# Editing a minibinder against a bacterial acetyltransferase

The target is a bacterial GNAT family N-acetyltransferase.

Target sequence: MELWAITDRSRREVMEFLARQWGSDVMVSGGRSIRLTGLDGFAAVEDGTVTGAVTFLVEGEECEVVSLDSVNENRGTGSALLSAAVSAAKGKGCHMVYLYTTNDNARAMRFYQKRGFDMAAFFRGAVERARKIKPEILLTGEDGIPIRHEIRFERLL

Starting binder: MGRSLAGATPEEKEAFKKKRLAQYEEALARIERHLADGGISEEERRTYEDGYRKVQYRRDLLRRDRYTPAEKVAYQ

This is the structural model for those sequences.
Amino acid sequence: MELWAITDRSRREVMEFLARQWGSDVMVSGGRSIRLTGLDGFAAVEDGTVTGAVTFLVEGEECEVVSLDSVNENRGTGSALLSAAVSAAKGKGCHMVYLYTTNDNARAMRFYQKRGFDMAAFFRGAVERARKIKPEILLTGEDGIPIRHEIRFERLL
Amino acid sequence: MGRSLAGATPEEKEAFKKKRLAQYEEALARIERHLADGGISEEERRTYEDGYRKVQYRRDLLRRDRYTPAEKVAYQ
Repeated sequence: MELWAITDRSRREVMEFLARQWGSDVMVSGGRSIRLTGLDGFAAVEDGTVTGAVTFLVEGEECEVVSLDSVNENRGTGSALLSAAVSAAKGKGCHMVYLYTTNDNARAMRFYQKRGFDMAAFFRGAVERARKIKPEILLTGEDGIPIRHEIRFERLL
Repeated sequence: MGRSLAGATPEEKEAFKKKRLAQYEEALARIERHLADGGISEEERRTYEDGYRKVQYRRDLLRRDRYTPAEKVAYQ
């Protein structure tokens, strides 16, 4: 597994991967729409194929991880991608990295908390509001749990 | 964060497919109800129509085993 910074040359392939994972090139999180195209990030590549990606947005001294996904969760790909994003945020002068995940995603909550993130806020009904922008967001998620809320996670740097 | 099927058994992959297809049908039905509501704006209608097409396309590909969003690693 190799990590590549997203460049103009690799951007299309990475954006195609992310569109497959999230259903569009727009993420809705924290009450805002963020277009994935043009964001900084890293891709994980195995045997010439993108198997994961992280995108992030630096604003002032804070960095949002906008998307993080991989198809090989048991190989440390997500951890390596997150570490690369955190390192890039540190290099850009950020004092905090944050992200949102949904109430059904216990796997993500465990993943981030093991890596120094903490629950910072709960947004009741945020996903229901997001469906007005992205109707393709499914009603139920992992284990059949209704997807209704967002939880903000933060890691101080 | 998406779900991975890396290392999943054939039975687990088939169960995932069945569950995901049901989730797509549920989403399609919900969007159809919104589109049937005469009170939505033209902008809202276009947004729901776009969402419908995305779900429909993914469902149709999954039915034919040509697309599994987070779970394709096991097939490729």

All structures and binding effects here are computed rather than measured, and the predictions may be mistaken.

## Round 1: Ile31 to Ser, Tyr48 to Phe, Arg58 to Leu

Q: How does predicted binding shift, if at all, with these edits to the binder?

A: It shifts downward, so the starting binder remains the parent sequence. In binder helix 1, Ile31 rests against target Pro135, which the smaller, polar Ser hardly reaches. In helix 2, Phe48 keeps Tyr's contact with that proline, while Leu58 trades a hydrogen bond to the backbone of target Gly23 for packing there and on Trp22. Poorer cover of the proline may contribute.

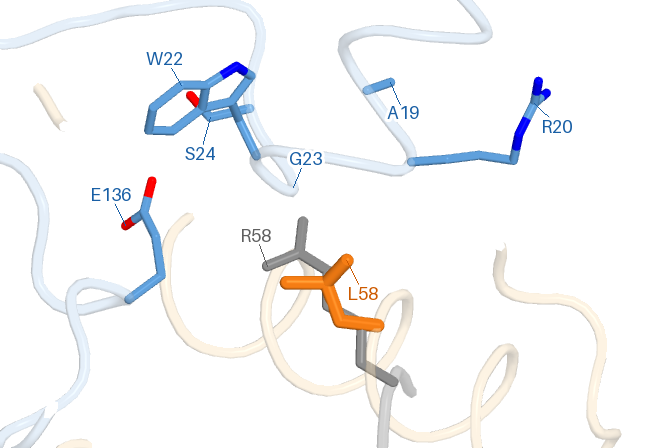
Arg58 to Leu near target Trp22 and Gly23, with the old side chain gray, the new one orange and target residues blue. Here and below, any dashes link polar atoms that lie close in one sampled model; the text follows the consensus of the predictions, so the two can differ.

## Round 2: Tyr67 to Ser, Ala70 to Val, Val73 to Met

Q: Do these edits push predicted affinity up or down?

A: Neither direction, it seems, and the parent sequence stays. All lie in the binder's C-terminal tail. Ser67 loses Tyr's hydrogen bond to the backbone of target Arg20. Val70 now packs against target Val71, and Met73 reaches target Ser70, Glu73 and Phe111. Gains and losses may cancel.

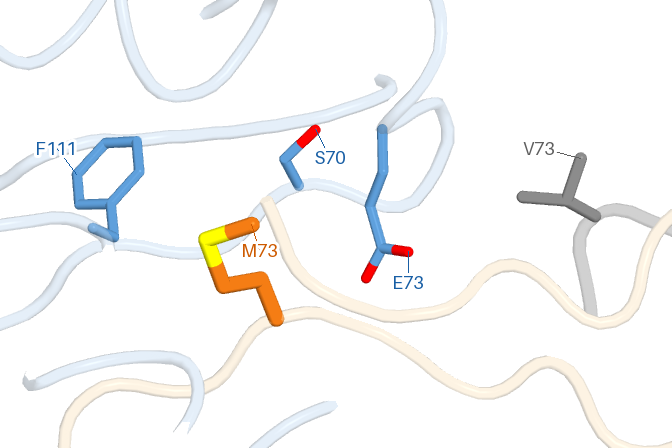
Val73 to Met beside target Ser70, Glu73 and Phe111.

## Round 3: Glu26 to Asp, Arg58 to Lys, Tyr67 to Ala

Q: Do these edits reduce binding to the target?

A: No, predicted binding holds, and the parent sequence is unchanged. The shorter Asp26 in helix 1 no longer reaches target Leu139. Lys58 and Ala67 give up hydrogen bonds to the target backbone at Gly23 and Arg20. These contacts look dispensable, though new packing of binder Tyr75 on target Ala108 may compensate.

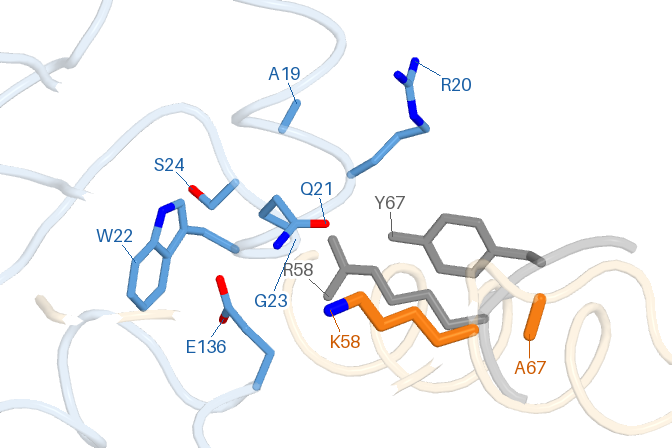
Arg58 to Lys and Tyr67 to Ala near target Arg20, Trp22 and Gly23.

## Round 4: Tyr48 to Glu, Lys54 to Arg, Ala70 to Glu

Q: Would you keep this variant or drop it?

A: Drop it; predicted binding suffers. In helix 2, Arg54 preserves Lys's salt bridge to target Glu136 and adds a hydrogen bond to the backbone of target Gly23. Glu70 loses Ala's glancing contacts. Glu48 still meets target Pro135, but a charged group is plausibly a poorer partner for that nonpolar ring than Tyr.

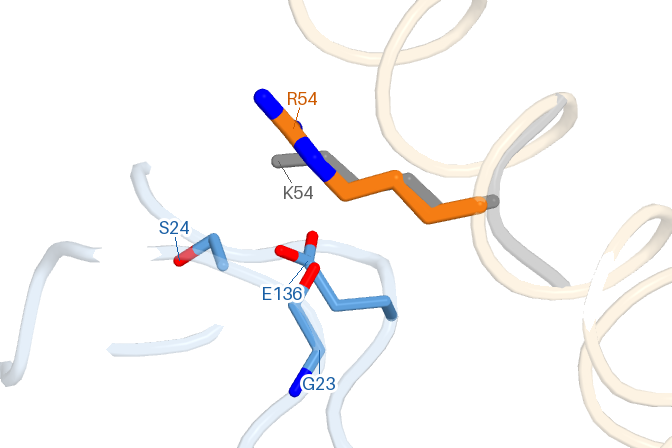
Lys54 to Arg beside target Gly23, Ser24 and Glu136.

## Round 5: Arg3 to His, Arg30 to Lys, Lys54 to Pro

Q: Categorise these edits: predicted to be affinity-enhancing, affinity-reducing or affinity-neutral?

A: Strongly affinity-reducing in the prediction, so they are discarded. No reliable bound arrangement emerges. In the parent sequence, Arg3 near the N-terminus only grazes the target, Arg30 in helix 1 hydrogen-bonds to the target backbone at Pro135 and Ile137, and Lys54 pairs with target Glu136. Proline may disrupt helix 2, though its effect is not isolated.

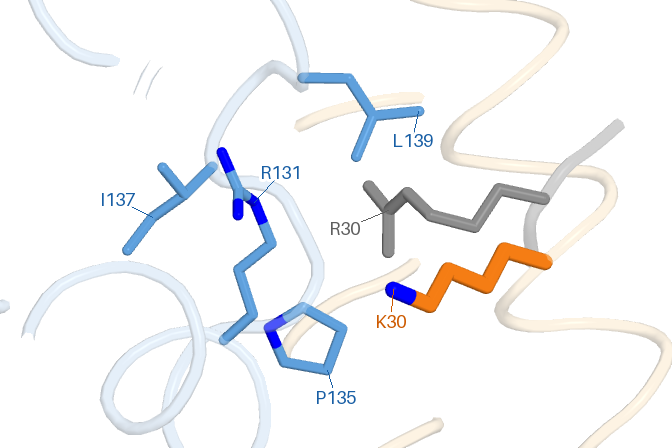
Arg30 to Lys near target Arg131, Pro135, Ile137 and Leu139.

## Round 6: Gly2 to Arg, Gln76 to Asn

Q: Up, down or flat: predicted binding after these edits?

A: Up, and this variant becomes the parent sequence. Near the N-terminus, Gly2 offers only faint contact, whereas Arg2 lies against target Glu142, where a positive charge should be welcome. At the C-terminus, Asn76 brushes target Trp22 and Ile137, while Gln had no lasting contact. Binder Arg58 also engages target Trp22. Either edit could be responsible.

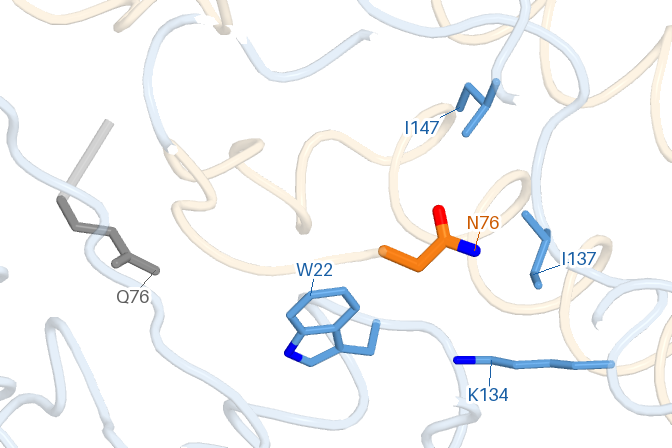
Gln76 to Asn near target Trp22, Lys134 and Ile137.

## Round 7: Lys54 to Tyr, Tyr75 to Ala

Q: Could you tell me how predicted binding shifts, if at all, with this variant?

A: It shifts sharply downward, and the parent sequence stays. Tyr54 loses the salt bridge to target Glu136, although it hydrogen-bonds to the backbone of target Arg20. In the tail, Tyr75 loosely touches target Trp22, Tyr100 and their neighbours, and Ala leaves far less side chain to fill that space. Both changes may cost something.

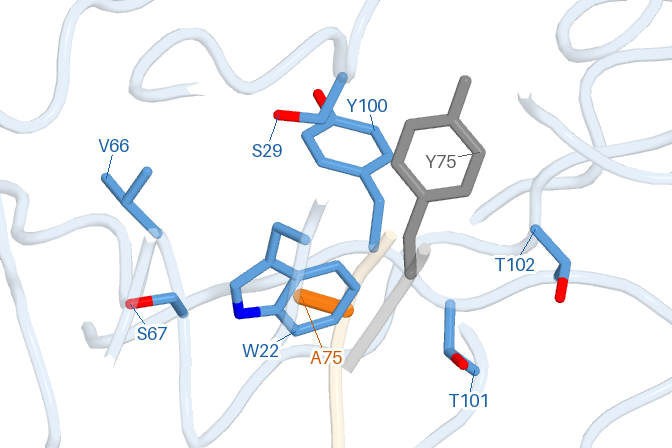
Tyr75 to Ala among target Trp22, Tyr100 and Thr101.

## Round 8: Tyr48 to Trp, Asn76 to Gln

Q: In your opinion, do these edits push predicted affinity up or down?

A: Neither, it seems, so they are not carried forward. Trp48 keeps the packing on target Pro135 and adds a hydrogen bond to the backbone of target Lys132, suggesting that a larger aromatic fits here. Gln76 loses Asn's light contacts with little apparent cost.

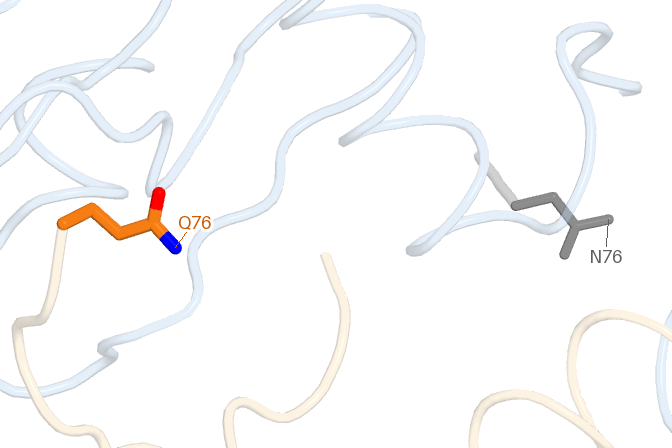
Asn76 to Gln, with no target residue near enough to be drawn.

## Round 9: Lys72 to Asn, Val73 to Thr

Q: Do these edits reduce binding to the target?

A: No, they are predicted to increase it, and both enter the parent sequence. In the tail, Asn72 gives up most of Lys's contacts around target Gln21, Trp22 and Asn105. Val73 sat against target Leu68 and Tyr112, whereas Thr73 hydrogen-bonds with target Lys134 and the backbone of Glu136. The gain may reflect a repositioned tail more than any single bond.

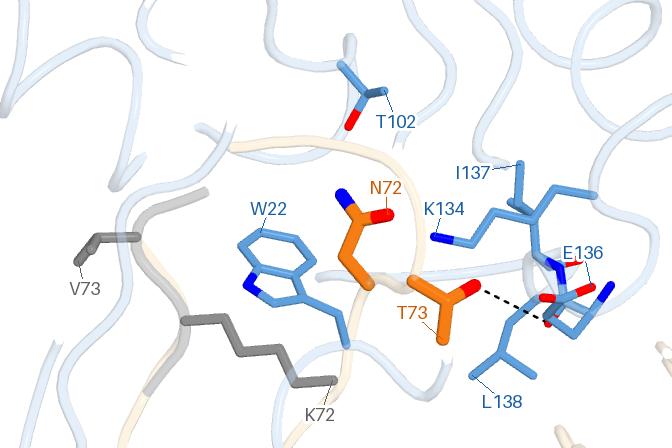
Val73 to Thr and Lys72 to Asn near target Trp22, Lys134 and Glu136.

## Round 10: Lys54 to Glu, Thr73 to Trp

Q: Would you keep this variant or drop it?

A: Either way; predicted binding doesn't shift, and the parent sequence stays. Glu54 still lies against target Glu136, but the salt bridge is gone. Trp73 keeps its backbone bond to target Lys134 and swaps the bond to Glu136 for packing on target Leu138. Either the salt bridge is not essential or the new packing offsets its loss.

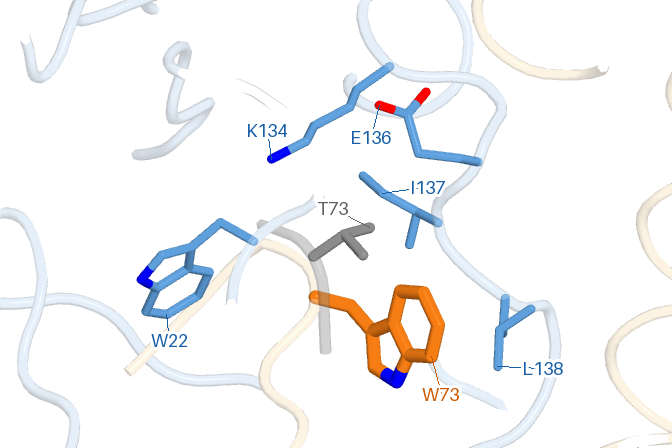
Thr73 to Trp beside target Lys134, Glu136 and Leu138.

## Round 11: Tyr48 to Met, Ala74 to Arg, Asn76 to Asp

Q: Is this combination predicted to be affinity-enhancing, affinity-reducing or affinity-neutral?

A: Affinity-reducing, in the model, so it is dropped. Met48 still meets target Pro135, and Arg74 shifts from target Ile137 to Trp22. In the current parent sequence, Asn76 hydrogen-bonds to the target backbone at Val65, Val66 and Leu68, while Asp has no lasting contact. Asp lacks Asn's side-chain hydrogen-bond donor and adds a charge, which may dislodge the tail.

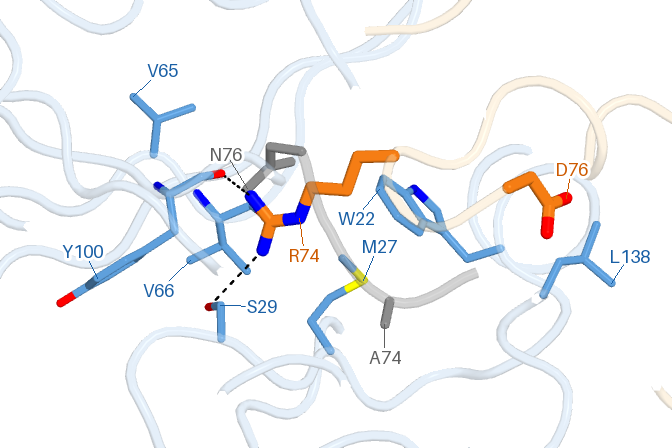
Asn76 to Asp and Ala74 to Arg near target Trp22, Val65 and Val66.

## Round 12: Gln23 to Arg, Val55 to Asn, Pro69 to Leu

Q: Up, down or flat: predicted binding after these edits?

A: Flat, so the parent sequence stands. In helix 1, Arg23 retains Gln's hydrogen bond to the backbone of target Thr140 and adds a salt bridge to target Glu142. In helix 2, Asn55 adds a bond to the backbone of target Glu136, while Leu69, like Pro, only skims the target. The binder shifts, and Arg2 loses its salt bridge to target Asp104, perhaps cancelling the gains.

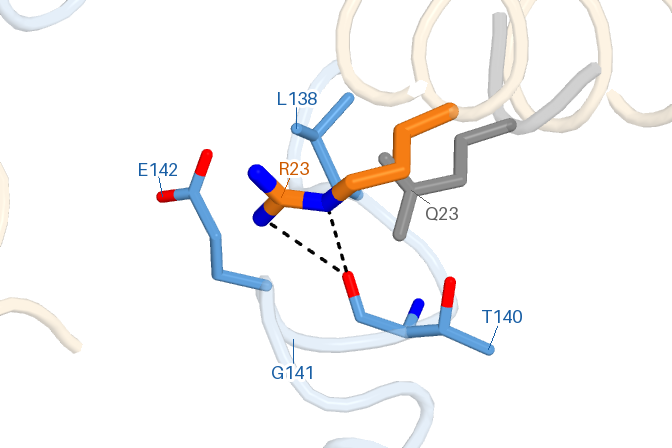
Gln23 to Arg beside target Leu138, Thr140 and Glu142.

## Round 13: Tyr48 to Asp, Tyr75 to Arg

Q: How does predicted binding shift, if at all, with this variant?

A: It shifts steeply downward, and the variant is rejected. The short, charged Asp48 scarcely reaches target Pro135. Tyr75 packs against target Ser29, Thr101 and Val127 and hydrogen-bonds to Glu150, whereas Arg makes only slight contacts. The binder moves, and Asn76 loses its bonds to target Val65 and Val66. Charge appears a poor substitute for a ring at one or both positions.

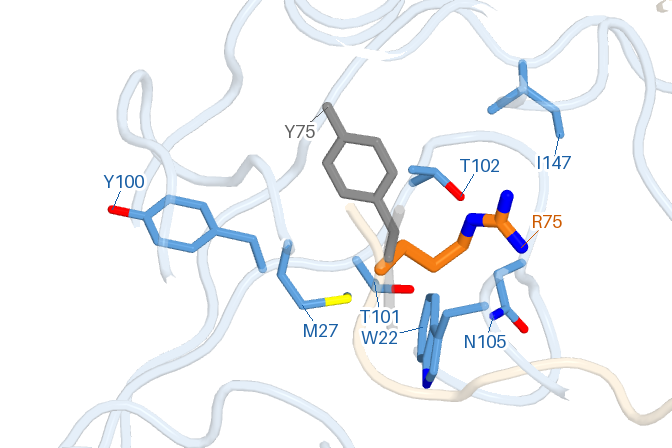
Tyr75 to Arg among target Trp22, Thr101 and Thr102.

## Round 14: Lys19 to Val, Arg20 to Asn, Lys54 to Leu

Q: Would you say these edits push predicted affinity up or down?

A: Down, by a wide margin, so the parent sequence stays. In helix 1, Val19 loses Lys's light touch near target Asp143, and Asn20 loses Arg's packing on target Leu138. Leu54 leaves target Glu136 for Trp22 and Gly23. The binder shifts, plausibly because both helices loosen their hold on the same target loop.

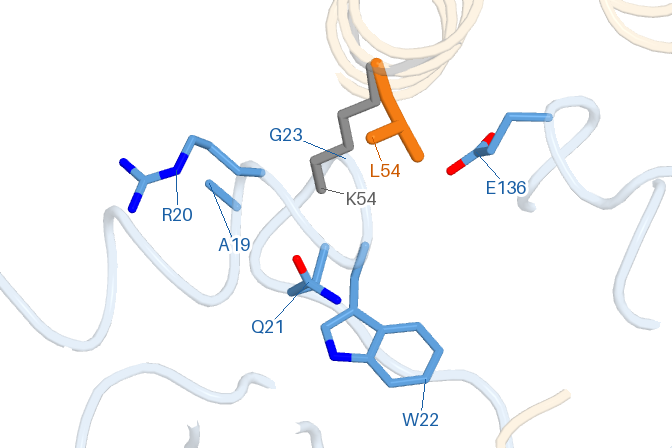
Lys54 to Leu near target Trp22, Gly23 and Glu136.

## Round 15: Glu26 to Arg, Arg30 to Lys

Q: Do these edits reduce binding to the target?

A: Yes, they are predicted to reduce it, and neither is kept. Arg26 trades packing on target Leu139 for a hydrogen bond to target Thr140. Lys30 retains Arg's salt bridge to target Glu128 but stops packing on target Arg131, while remaining near its positive charge. Repulsion with less packing to offset it may contribute, and the binder shifts.

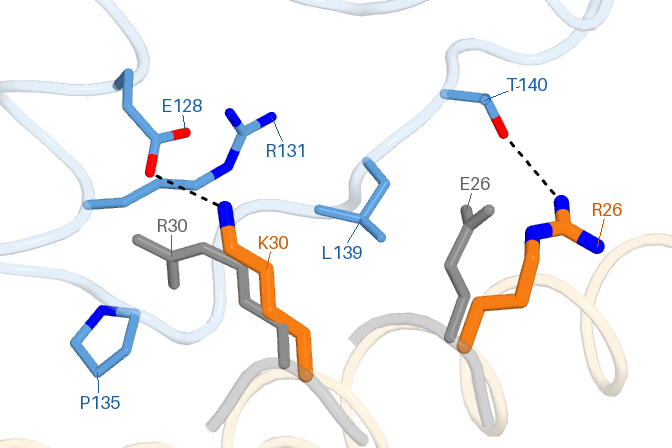
Arg30 to Lys and Glu26 to Arg near target Glu128, Arg131, Leu139 and Thr140.

## Round 16: Lys54 to Asn, Val55 to His

Q: Would you keep this variant or drop it?

A: Drop it; predicted binding suffers badly. Both original helix 2 residues lie against target Glu136, and the variant finds no dependable placement. Asn cannot form Lys's salt bridge, but neither could the tolerated Glu54, so crowding by His55 is also a candidate.

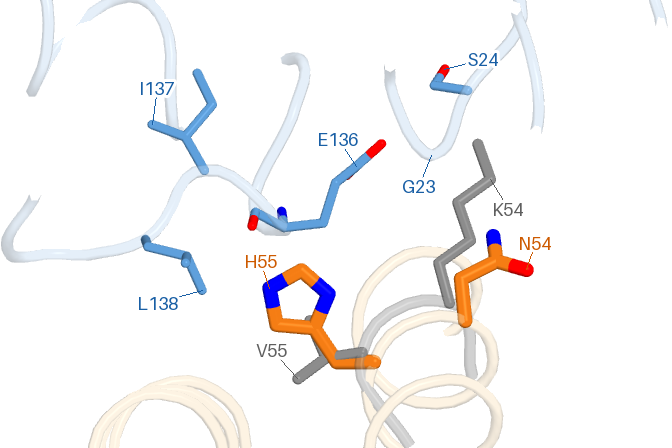
Lys54 to Asn and Val55 to His, laid onto the parent sequence's pose near target Gly23 and Glu136.

## Round 17: Arg30 to Phe, Thr68 to Asp, Pro69 to Tyr

Q: Categorise these edits: predicted to be affinity-enhancing, affinity-reducing or affinity-neutral?

A: Affinity-enhancing in the prediction, and they join the parent sequence. Phe30 gives up the salt bridge to target Glu128 but keeps the packing on target Arg131 and Leu139. A neutral ring removes the repulsion from Arg131 and could interact favorably with its charge. In the tail, Asp68, like Thr, only grazes the target, while Tyr69 packs against target Arg20 where Pro made little contact. Either ring may help.

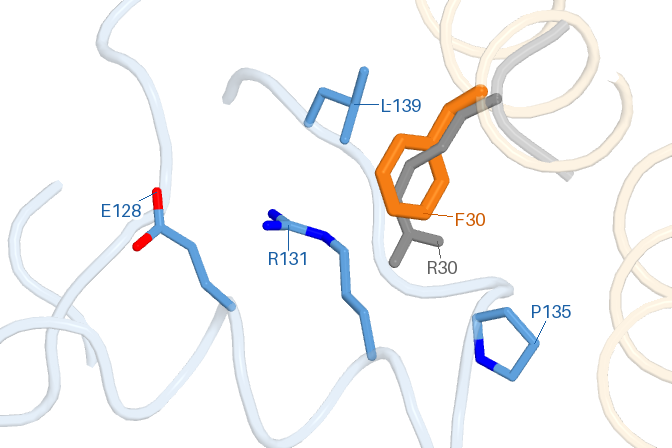
Arg30 to Phe beside target Glu128, Arg131 and Leu139.

## Round 18: Ile31 to Lys, Asp68 to Ala

Q: Up, down or flat: predicted binding after these edits?

A: Far down, and the parent sequence stays. Lys31 abandons Ile's packing on target Pro135, and neighbouring Phe30 comes away from target Arg131. Ala68 skims target Arg20 much as Asp does. The lost hydrophobic contact is the likelier cause, in line with Ser31 in round 1.

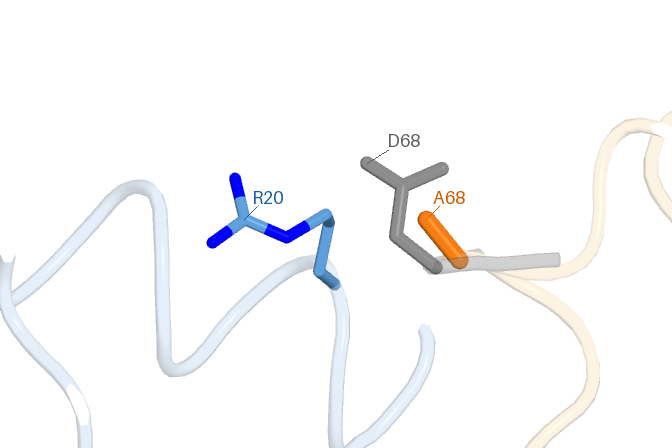
Asp68 to Ala near target Arg20.

## Round 19: Gln23 to Phe, Phe30 to Ile, Val55 to Phe

Q: Can you tell me how predicted binding shifts, if at all, with this variant?

A: It shifts far downward, and the edits are discarded. No trustworthy complex is obtained. Phe23 cannot make Gln's hydrogen bond to the backbone of target Thr140, Ile30 removes the ring from target Arg131 and Leu139, and Phe55 may be too bulky beside target Glu136. Their effects cannot be separated.

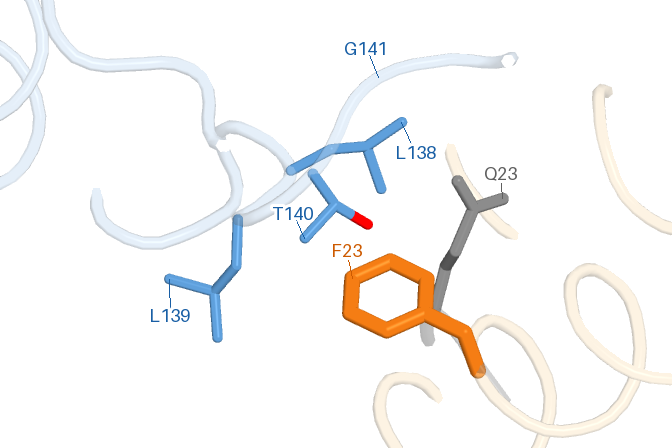
Gln23 to Phe near target Leu138 and Thr140.

## What the predictions favor

The best design comes from round 17 and also carries the edits of rounds 6 and 9. Its predicted binding is far better than the starting binder's, with a confidently modelled interface.

Final binder: MRRSLAGATPEEKEAFKKKRLAQYEEALAFIERHLADGGISEEERRTYEDGYRKVQYRRDLLRRDRYDYAENTAYN

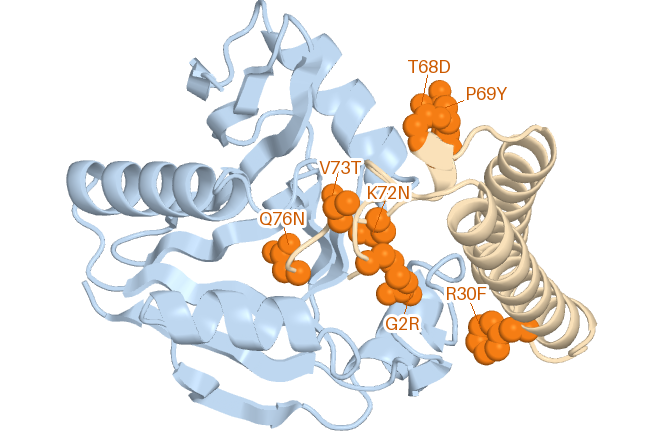
The final complex, with the target pale blue, the binder pale orange and side chains that differ from the start as orange spheres.

Every round combines edits, so single-position preferences are inferences. The predictions favor a binder whose helices grip the target from Arg131 to Thr140. Target Pro135 is best covered by hydrophobic Ile31 and by Tyr or Trp at binder position 48. Target Arg131 and Leu139 suit aromatic Phe30, while binder Arg20 and Tyr24 pack on target Leu138. Binder position 23 favors a long hydrogen-bond donor, Gln or Arg, for target Thr140. Beside target Glu136, the predictions favor Lys54, although Glu is tolerated, and a compact Val or Asn at binder position 55.

At the binder's ends, Arg2 pairs with target Asp104, Tyr69 rests on target Arg20, and Asn72 and Thr73 hydrogen-bond to target Gln21. Binder Tyr75 fills a site by target Leu68, Phe111 and Tyr112, and Asn76 bonds to the target backbone at Val65, Val66 and Leu68. These tail contacts vary between models, so the residue choices are firmer than their exact partners.

The predictions disfavor polar or charged residues at binder position 31, acids at 48, Lys at 30, proline in helix 2, rings at 55, Asp at 76 and the loss of Tyr75.